# Tuning a two-helix minibinder against an HTH cro/C1-type protein

The target, an HTH cro/C1-type domain-containing protein from Actinomycetota: MILLKDALARLRRERGLTQEELASRLYITRQAVSRWETGATEPSIDMIKLIARELEVPVMRLLDMPEHYCQSCGMMFTGPDQHGHEADGTETEDFCRWCYDQGAYTYETTMEEMIEDCAPRMAEHMGWSVDECASLLGAILPNLRRWNATDK

The starting binder, 65 residues long: NKKKKIKELKEMLKNRKKYLKKFQKIYKLFKKSGDNDLDMLFIKLSIAQNKMYIAYLKKQIKKLE

Modelled complex:
């Protein structure tokens, strides 16, 4: 089951659209939209992408996924007590508590060294190859603020 | 105290299992469509991180029990 139930109605209302108006834009019935919003049915991934485009929101927001993630390790923030802290004790929005504490990274490393350290442990837990895990990390980490080429 | 710490860890574990199940459902949906975009990669990473953290939490609870 896709968790569109609460997010779709909220996002549609934020755009000022009735169920009928959204359905008209998607060339479907209002009843189809109503069934998605109640959780009685779920759309295909292709339809989810069209809905996200029509509402001008990222697909992940439509799926009610965490919208923020650690800019060091990519961990999605799912609740309280996951954020790191500055030296004065205030929470940072950008880093998790395992990567950042007391105003500094908890470990100093290069991106390549971090990948080499993490990929074997990830592979062991997932049953994936080490190369697949390293590839995944190598595709994601350069997009994060800590490892971004303009800063490092 | 020990009992309070165990309760806290069990709540964290429950939360991590909830999100793992959600991420796995969404991953299957993107995989079925053949997508390889950045969202797909972040979901894949999130599944791995949650499995590792669940294993860690179970180990910590066992040490205290």
């Amino acid at each position: 089951m896709i968790l569109l139930k609460d997010a779709l109605a909220r996002l549609r209302r934020e755009r000022g659209l009735t169920q009928e108006e959204l359905a008209s834009r998607l060339y479907i019935t209002r009843q189809a939209v109503s069934r998605w919003e109640t959780g009685a049915t779920e759309p295909s991934i292709d339809m989810i992408k069209l809905i996200a485009r029509e509402l001008e929101v990222p697909v992940m927001r439509l799926l009610d996924m965490p919208e923020h993630y650690c800019q060091s390790c990519g961990m999605m923030f799912t609740g309280p007590d996951q954020h790191g802290h500055e030296a004065d004790g205030t929470e940072t929005e950008d880093f998790c508590r395992w990567c950042y504490d007391q105003g500094a990274y908890t470990y100093e490393t290069t991106m390549e060294e971090m990948i080499e350290d993490c990929a074997p442990r990830m592979a062991e837990h997932m049953g994936w190859s080490v190369d697949e895990c390293a590839s995944l990390l190598g595709a994601i980490l350069p997009n994060l603020r800590r490892w971004n080429a303009t800063d490092k | 105290n020990k009992k309070k710490k165990i309760k806290e860890l069990k709540e964290m574990l429950k939360n991590r299992k909830k999100y793992l199940k959600k991420f796995q459902k969404i991953y299957k949906l993107f995989k079925k469509s053949g997508d390889n975009d950045l969202d797909m990669l972040f979901i894949k990473l999130s599944i791995a991180q949650n499995k590792m953290y669940i294993a860690y939490l179970k180990k910590q609870i066992k040490k205290l029990e």

The site is broad and rich in methionine. Binder helix 1 lies along target I45, L63, M65, P66 and T78. Helix 2 covers the target's C73–M76 loop, W98 and a helical patch including M122, M126, L136 and I140.

Every structure and binding verdict here comes from computation, not from experiment. Each step is compared with the parent sequence, meaning the best design so far, and mutations are always in the binder.

## Helix 2 and the hydrophobic patch

Step 1 combines F30→W, L38→M, L45→I and M52→L. F30 rests on target I45 and L63, L38 grazes A139 and N143, L45 touches G74 and I140, and M52 spans R121, M122 and H125. Predicted affinity decreases. The new isoleucine reaches more of the hydrophobic patch but leaves target G74, while W30 gives up L63 and L52 keeps only H125. Those losses may outweigh the gains.

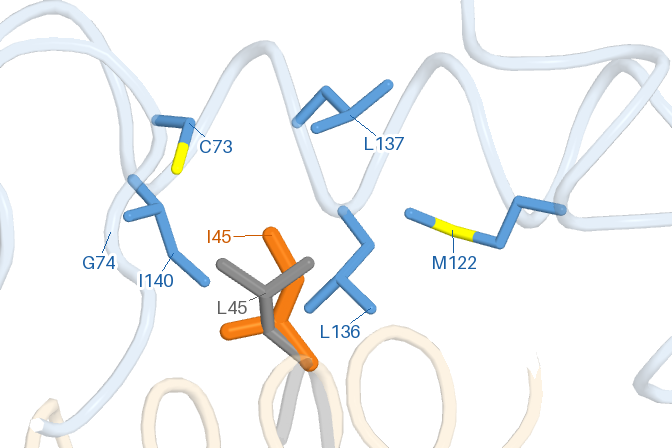
L45→I beside target G74, M122, L136 and I140, with the old side chain gray, the new one orange and target residues blue. Each close-up shows one of several predicted models, with close polar atoms joined by dashes; the discussion ignores those that don't recur across predictions.

Step 2 tries Y19→Q, L38→A, I43→M and S46→F. Y19 lies against target P66 and T78, I43 meets M60, and L38 and S46 only skim the surface. The set is predicted to impair binding. F46 reaches target M60, P66, Y69 and M76, but Q19 and A38 hold nothing steadily. Losing the ring at 19 or crowding position 46 could be responsible.

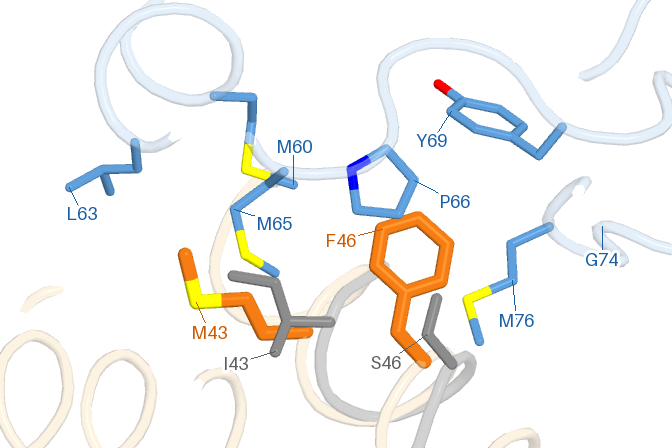
S46→F and I43→M with target M60, P66, Y69 and M76.

In step 3 the mutations are K22→N and A48→F. K22 hydrogen-bonds to the backbone of target L63 and D64, and A48 sits against M122 and M126. Predicted affinity decreases sharply. N22 loses those bonds, and F48 spreads onto target R121 and H125 as binder M52 loses R121 and M122. The ring may be displacing its neighbour, though the two effects cannot be separated.

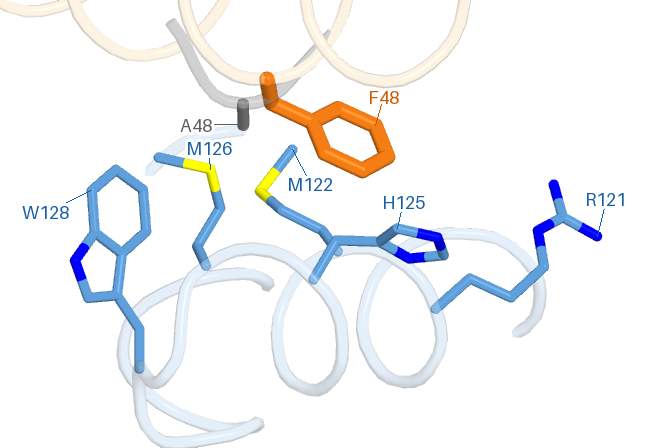
A48→F among target R121, M122, H125 and M126.

Step 4 brings L45→F, Q49→H, M52→Q and Y53→W. L45 and M52 have their original contacts, Q49 bonds to the backbone of target C73, and Y53 leans on W98. Predicted binding stays about level. F45 keeps target G74 and I140 while adding M122, L136 and L137, and H49 preserves the bond. Contacts lost by binder D39, L41 and F42 may offset the extra packing.

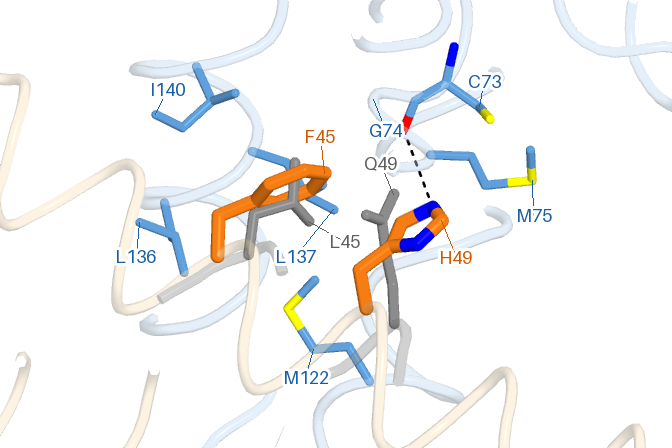
L45→F and Q49→H with target C73, G74, M122 and I140.

Step 5 makes L38→I, I43→M, L45→A and M52→F, replacing residues that sit by target A139, M60, G74/I140 and M122, respectively. This is predicted to diminish binding. I38, M43 and F52 all find new partners, but A45 touches only target L136. Alanine probably leaves the hydrophobic patch underfilled.

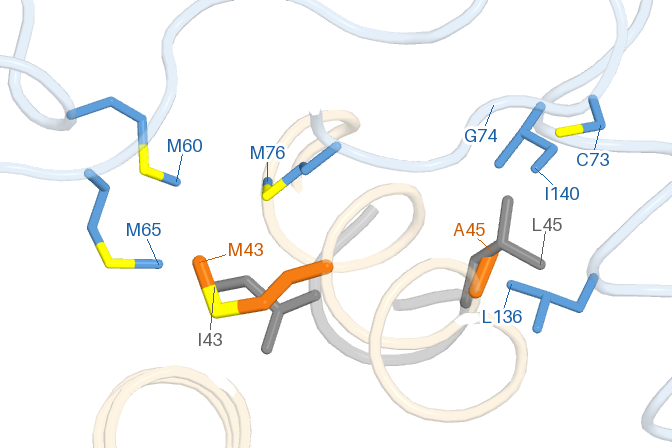
L45→A and I43→M with target M60, G74, L136 and I140.

Step 6 pairs L45→Y with Y53→V, changing the residues against target G74/I140 and W98. There is little change in predicted affinity. Y45 covers much of the patch and bonds to the backbone of target C73, whereas V53 has no stable partner. Position 45 appears to accept a ring, with any gain perhaps cancelled at 53.

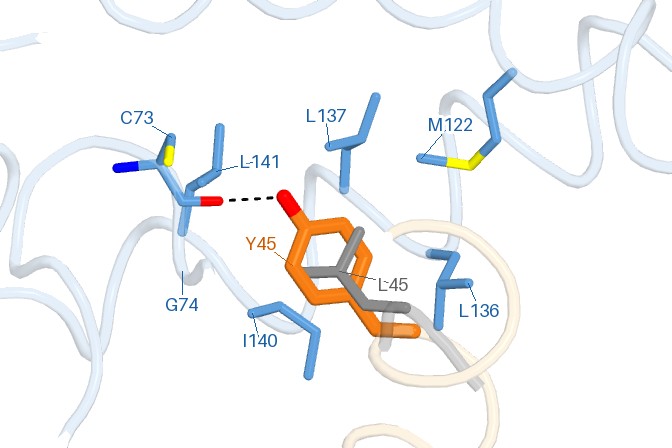
L45→Y with target C73, G74, M122, L136, L137 and I140.

## Around target T78, W98 and the N-terminus

Step 7 tests Y19→N and D35→G. Y19 covers target P66 and T78, and D35 forms a salt bridge with target K49. Predicted binding is essentially unchanged. N19 hydrogen-bonds to target T78, possibly compensating for the ring. G35 makes no lasting contact, suggesting that the loop's salt bridge contributes little.

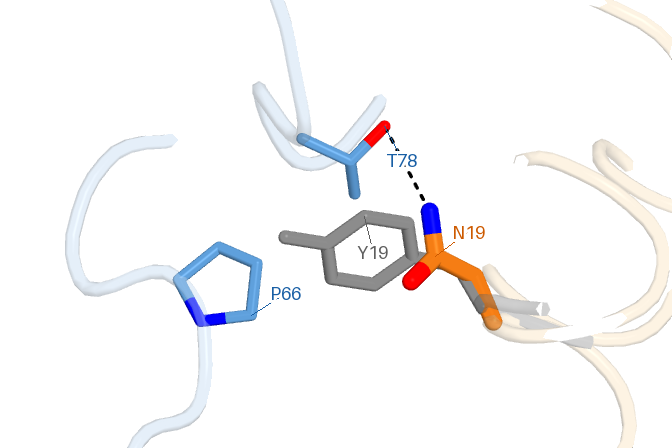
Y19→N next to target P66 and T78.

Step 8 introduces Y19→W, at target P66 and T78, and M52→W, at R121, M122 and H125. The pair is predicted to improve binding and becomes the parent sequence. W19 keeps the same partners with a larger ring. W52 shifts to target W98 and makes a backbone hydrogen bond with H125. Broader aromatic packing is a plausible reason, although this step cannot divide the credit.

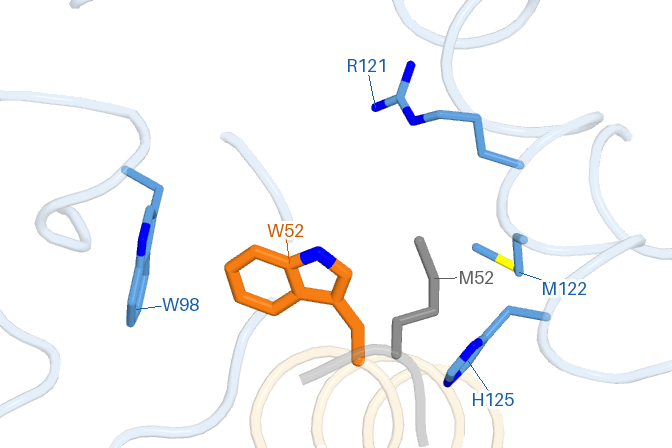
M52→W with target W98, R121, M122 and H125.

Step 9 combines K21→L, K25→R, K44→F and A48→I. K21 brushes target M1, K25 bonds to M1's backbone and pairs with E42, K44 pairs with E132, and A48 touches M122, M126 and W128. Predicted affinity decreases. Both salt bridges disappear, R25 only grazes the target's N-terminus, and I48 loses W128. The missing polar contacts may add up, but no mutation is isolated.

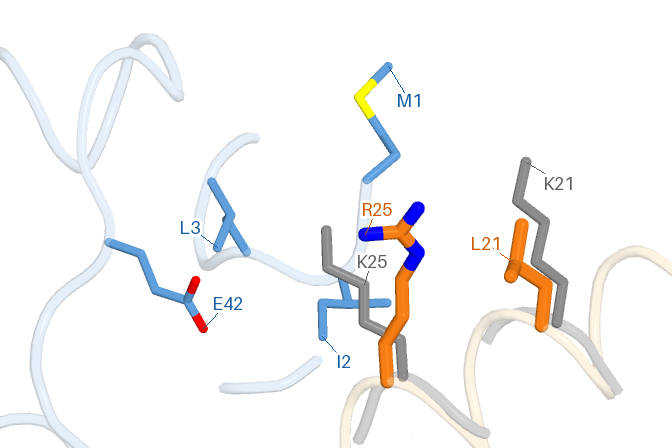
K25→R and K21→L near target M1, I2, L3 and E42.

Step 10 is M12→L with F23→Y. M12 touches target D81, and F23 nestles among M65, P66 and M76. Predicted affinity holds steady. L12 retains target D81 and Y23 retains M65 and M76, so these conservative swaps seem to preserve enough packing.

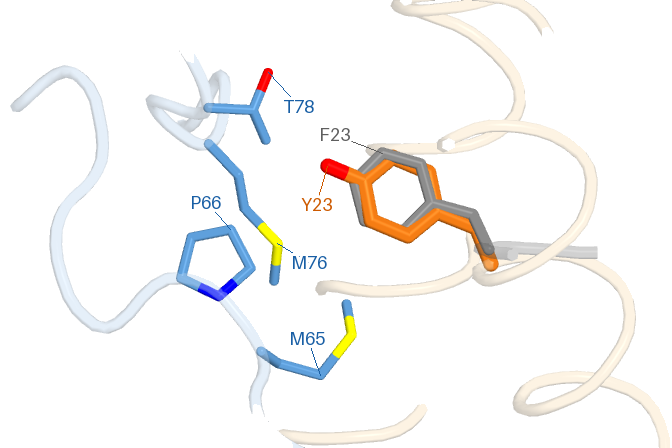
F23→Y with target M65, P66, M76 and T78.

## The target's C73–M76 loop and the rim

Step 11 makes K21→V, F23→H, I47→N and Q49→R. K21 and I47 lightly touch target M1 and M126, F23 sits by M65, P66 and M76, and Q49 bonds to C73. The combination is predicted to impair binding severely. No reliable bound arrangement emerges, so contacts cannot explain it. Placing polar or charged groups beside several target methionines is one possible cause.

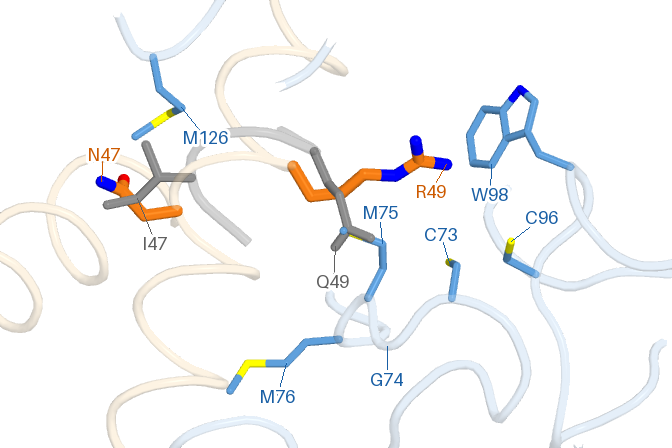
Q49→R and I47→N with target C73, M75, W98 and M126.

Step 12 tries K21→R, at the fringe near target M1, and D35→F, at the salt bridge to target K49. Predicted binding hardly moves. R21 remains peripheral and F35 lies against that lysine, further evidence that position 35 need not be acidic.

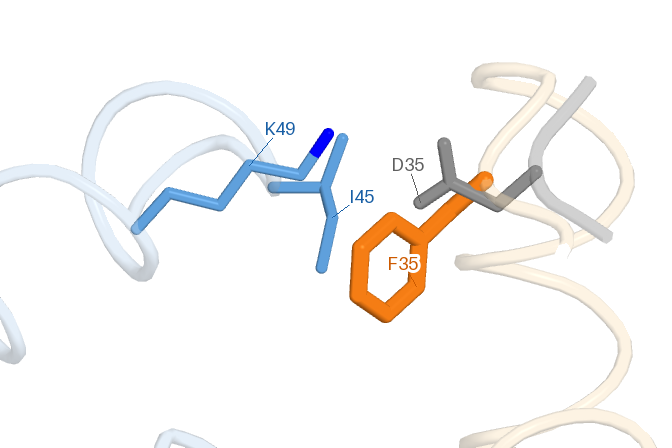
D35→F beside target I45 and K49.

Step 13 brings F23→M, S33→V, I47→Y and A48→G. F23 meets target M65, P66 and M76, S33 touches I45, I47 skims M126, and A48 contacts M122, M126 and W128. These mutations are predicted to diminish binding. Y47 settles on target M126, but M23 loses P66 and G48 loses nearly everything. Glycine is a reasonable suspect, since it removes packing and tends to destabilize helices.

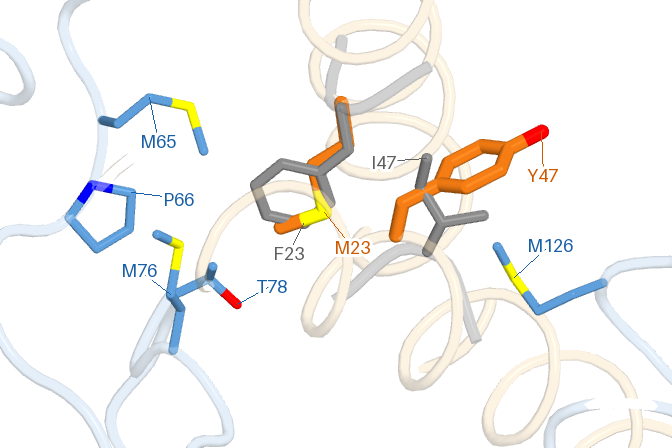
F23→M and I47→Y with target M65, P66, M76 and M126.

Step 14 shortens two side chains with I26→V and K51→A. I26 touches target L3, L63 and M65, while K51 engages H125 and M126. Predicted affinity is about the same. V26 keeps only target M65 and A51 only M126, so the lost contacts appear dispensable here.

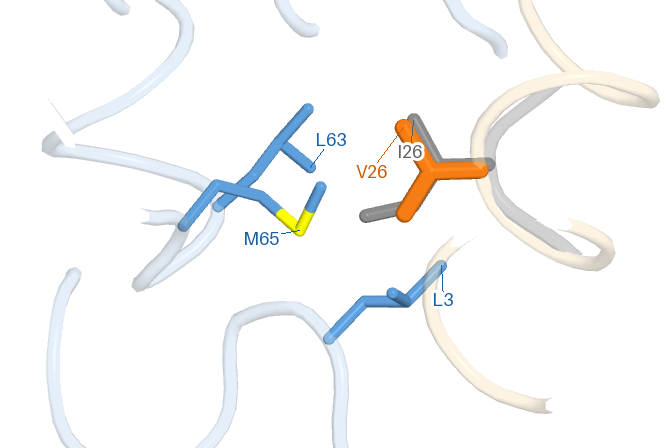
I26→V with target L3, L63 and M65.

Step 15 tests F23→Q, D37→G, Q49→L and A55→L. F23 lies in its methionine-lined spot and Q49 bonds to target C73; D37 and A55 make little or no contact. Predicted binding is comparable. Q23 scarcely reaches the target, while L49 trades the hydrogen bond for packing along C73, G74 and M75. That nonpolar contact may make up for the loss at 23.

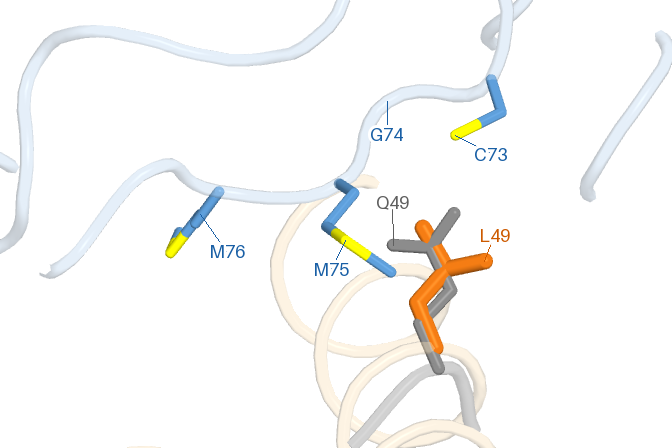
Q49→L along target C73, G74, M75 and M76.

## The methionine contacts on both helices

Step 16 pairs A48→M, at target M122, M126 and W128, with Y56→N, at W98. Predicted affinity shows no real shift. M48 extends to target C133, L136 and L137, so a flexible side chain seems to fit. N56 lets go of target W98 and binder K44 loses its salt bridge, perhaps cancelling any benefit.

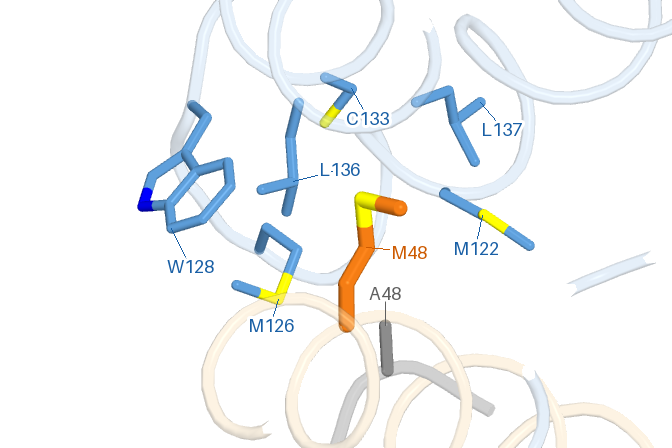
A48→M among target M122, M126, W128, C133, L136 and L137.

Step 17 combines F23→Y and W52→T. F23 touches target M65, P66 and M76, and W52 engages W98 and H125. The pair is predicted to impair binding. T52 still touches target H125 but loses the hydrogen bond and W98. Because F23→Y is tolerated in step 10, losing the tryptophan is the likelier cause.

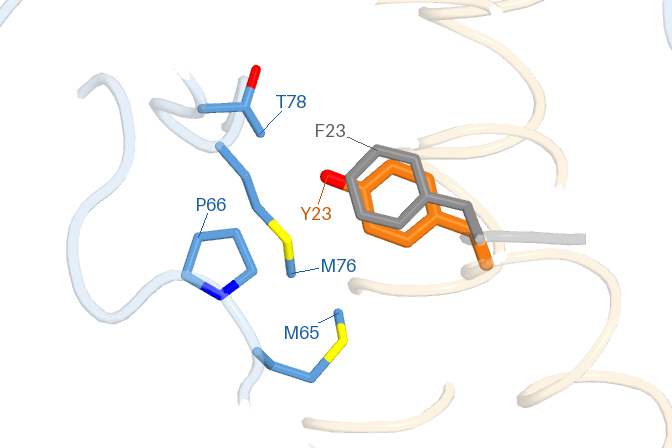
F23→Y beside target M65, P66, M76 and T78.

Step 18 makes M12→I, R16→E, K22→R and Q49→Y. M12 touches target D81, while hydrogen bonds link R16 to T78, K22 to L63 and D64, and Q49 to C73. Together they are predicted to boost binding, and all four enter the parent sequence. Y49 keeps its bond and lies along target C73–M75, R22 bridges the backbones of L3 and L63, and I12 stays on D81. E16 still bonds to target T78, despite sitting near the like-charged D81. The extra loop coverage and rearranged bonds may both help, but neither is tested alone.

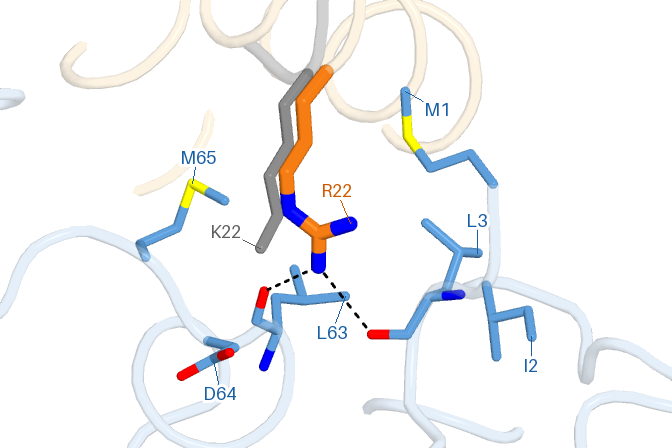
K22→R with target M1, L3, L63, D64 and M65.

Step 19 tries R22→N, D35→S, F42→M and A48→T. R22 bonds to target L3 and L63, D35 pairs with K49, F42 touches Y69, M76, I140 and L144, and A48 meets M122, M126 and W128. Predicted affinity stays roughly where it is. N22 and S35 mostly disengage, M42 keeps target Y69 and I140, and T48 retains alanine's partners. New hydrogen bonds from binder E16 and S46 may compensate. Tolerance of N22 here also hints that F48 is the larger problem in step 3, although the parent sequence differs.

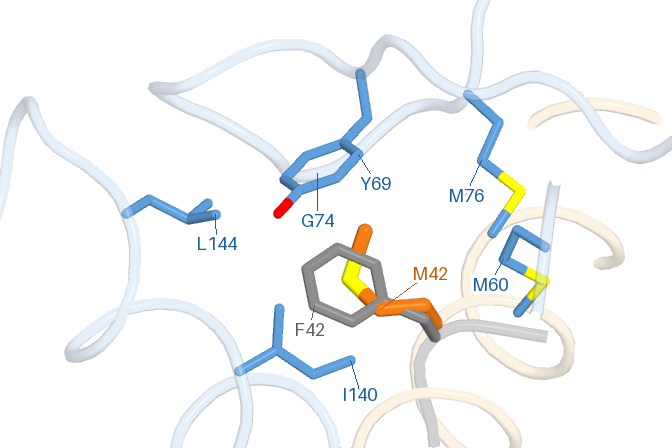
F42→M with target Y69, G74, M76, I140 and L144.

## What the target wants from a binder

The best design comes from step 18. It carries M12→I, R16→E, Y19→W, K22→R, Q49→Y and M52→W, has a confidently modelled interface, and is predicted to bind better than the start.

Its sequence: NKKKKIKELKEILKNEKKWLKRFQKIYKLFKKSGDNDLDMLFIKLSIAYNKWYIAYLKKQIKKLE

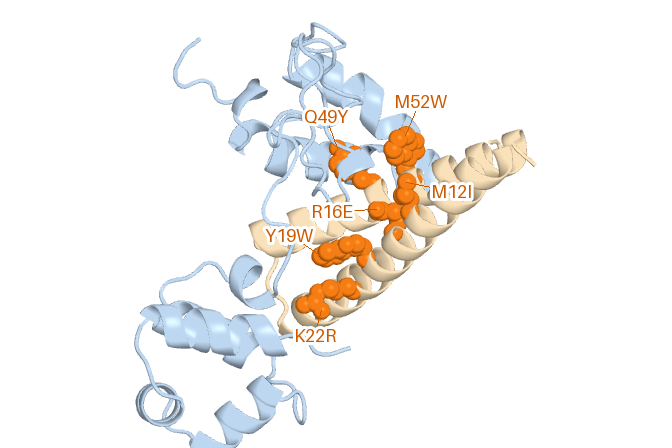
The final complex, with the target pale blue, the binder pale orange and side chains that differ from the start as orange spheres.

The predictions favor a largely hydrophobic face with well-placed aromatics. On helix 2, the best-supported choice is tryptophan at 52, against target W98; leucine, phenylalanine and threonine there all appear in designs predicted to bind less well. Tyrosine at 49 combines packing with a backbone bond along the target's C73–M75 stretch. Position 45 suits leucine or an aromatic ring reaching from target G74 to I140, and F42 extends this hydrophobic face. Alanine suffices at 48, with methionine and threonine tolerated.

On helix 1, the favored design places W19 over target P66 and T78, F23 between M65 and M76, and I26 and F30 against L63. R22 and K25 supply polar contacts near the target's N-terminus, as K44 does at target E132 from helix 2. Binder positions 21, 35 and 51 look permissive.

The predictions argue for caution with glycine, isoleucine or phenylalanine at 48, alanine or isoleucine at 45, removing the K25 and K44 salt bridges together, and adding several polar residues beside the target's methionines. These warnings are inferences from grouped mutations. Extra contacts alone often leave predicted affinity unchanged, so check what each new side chain costs its neighbours.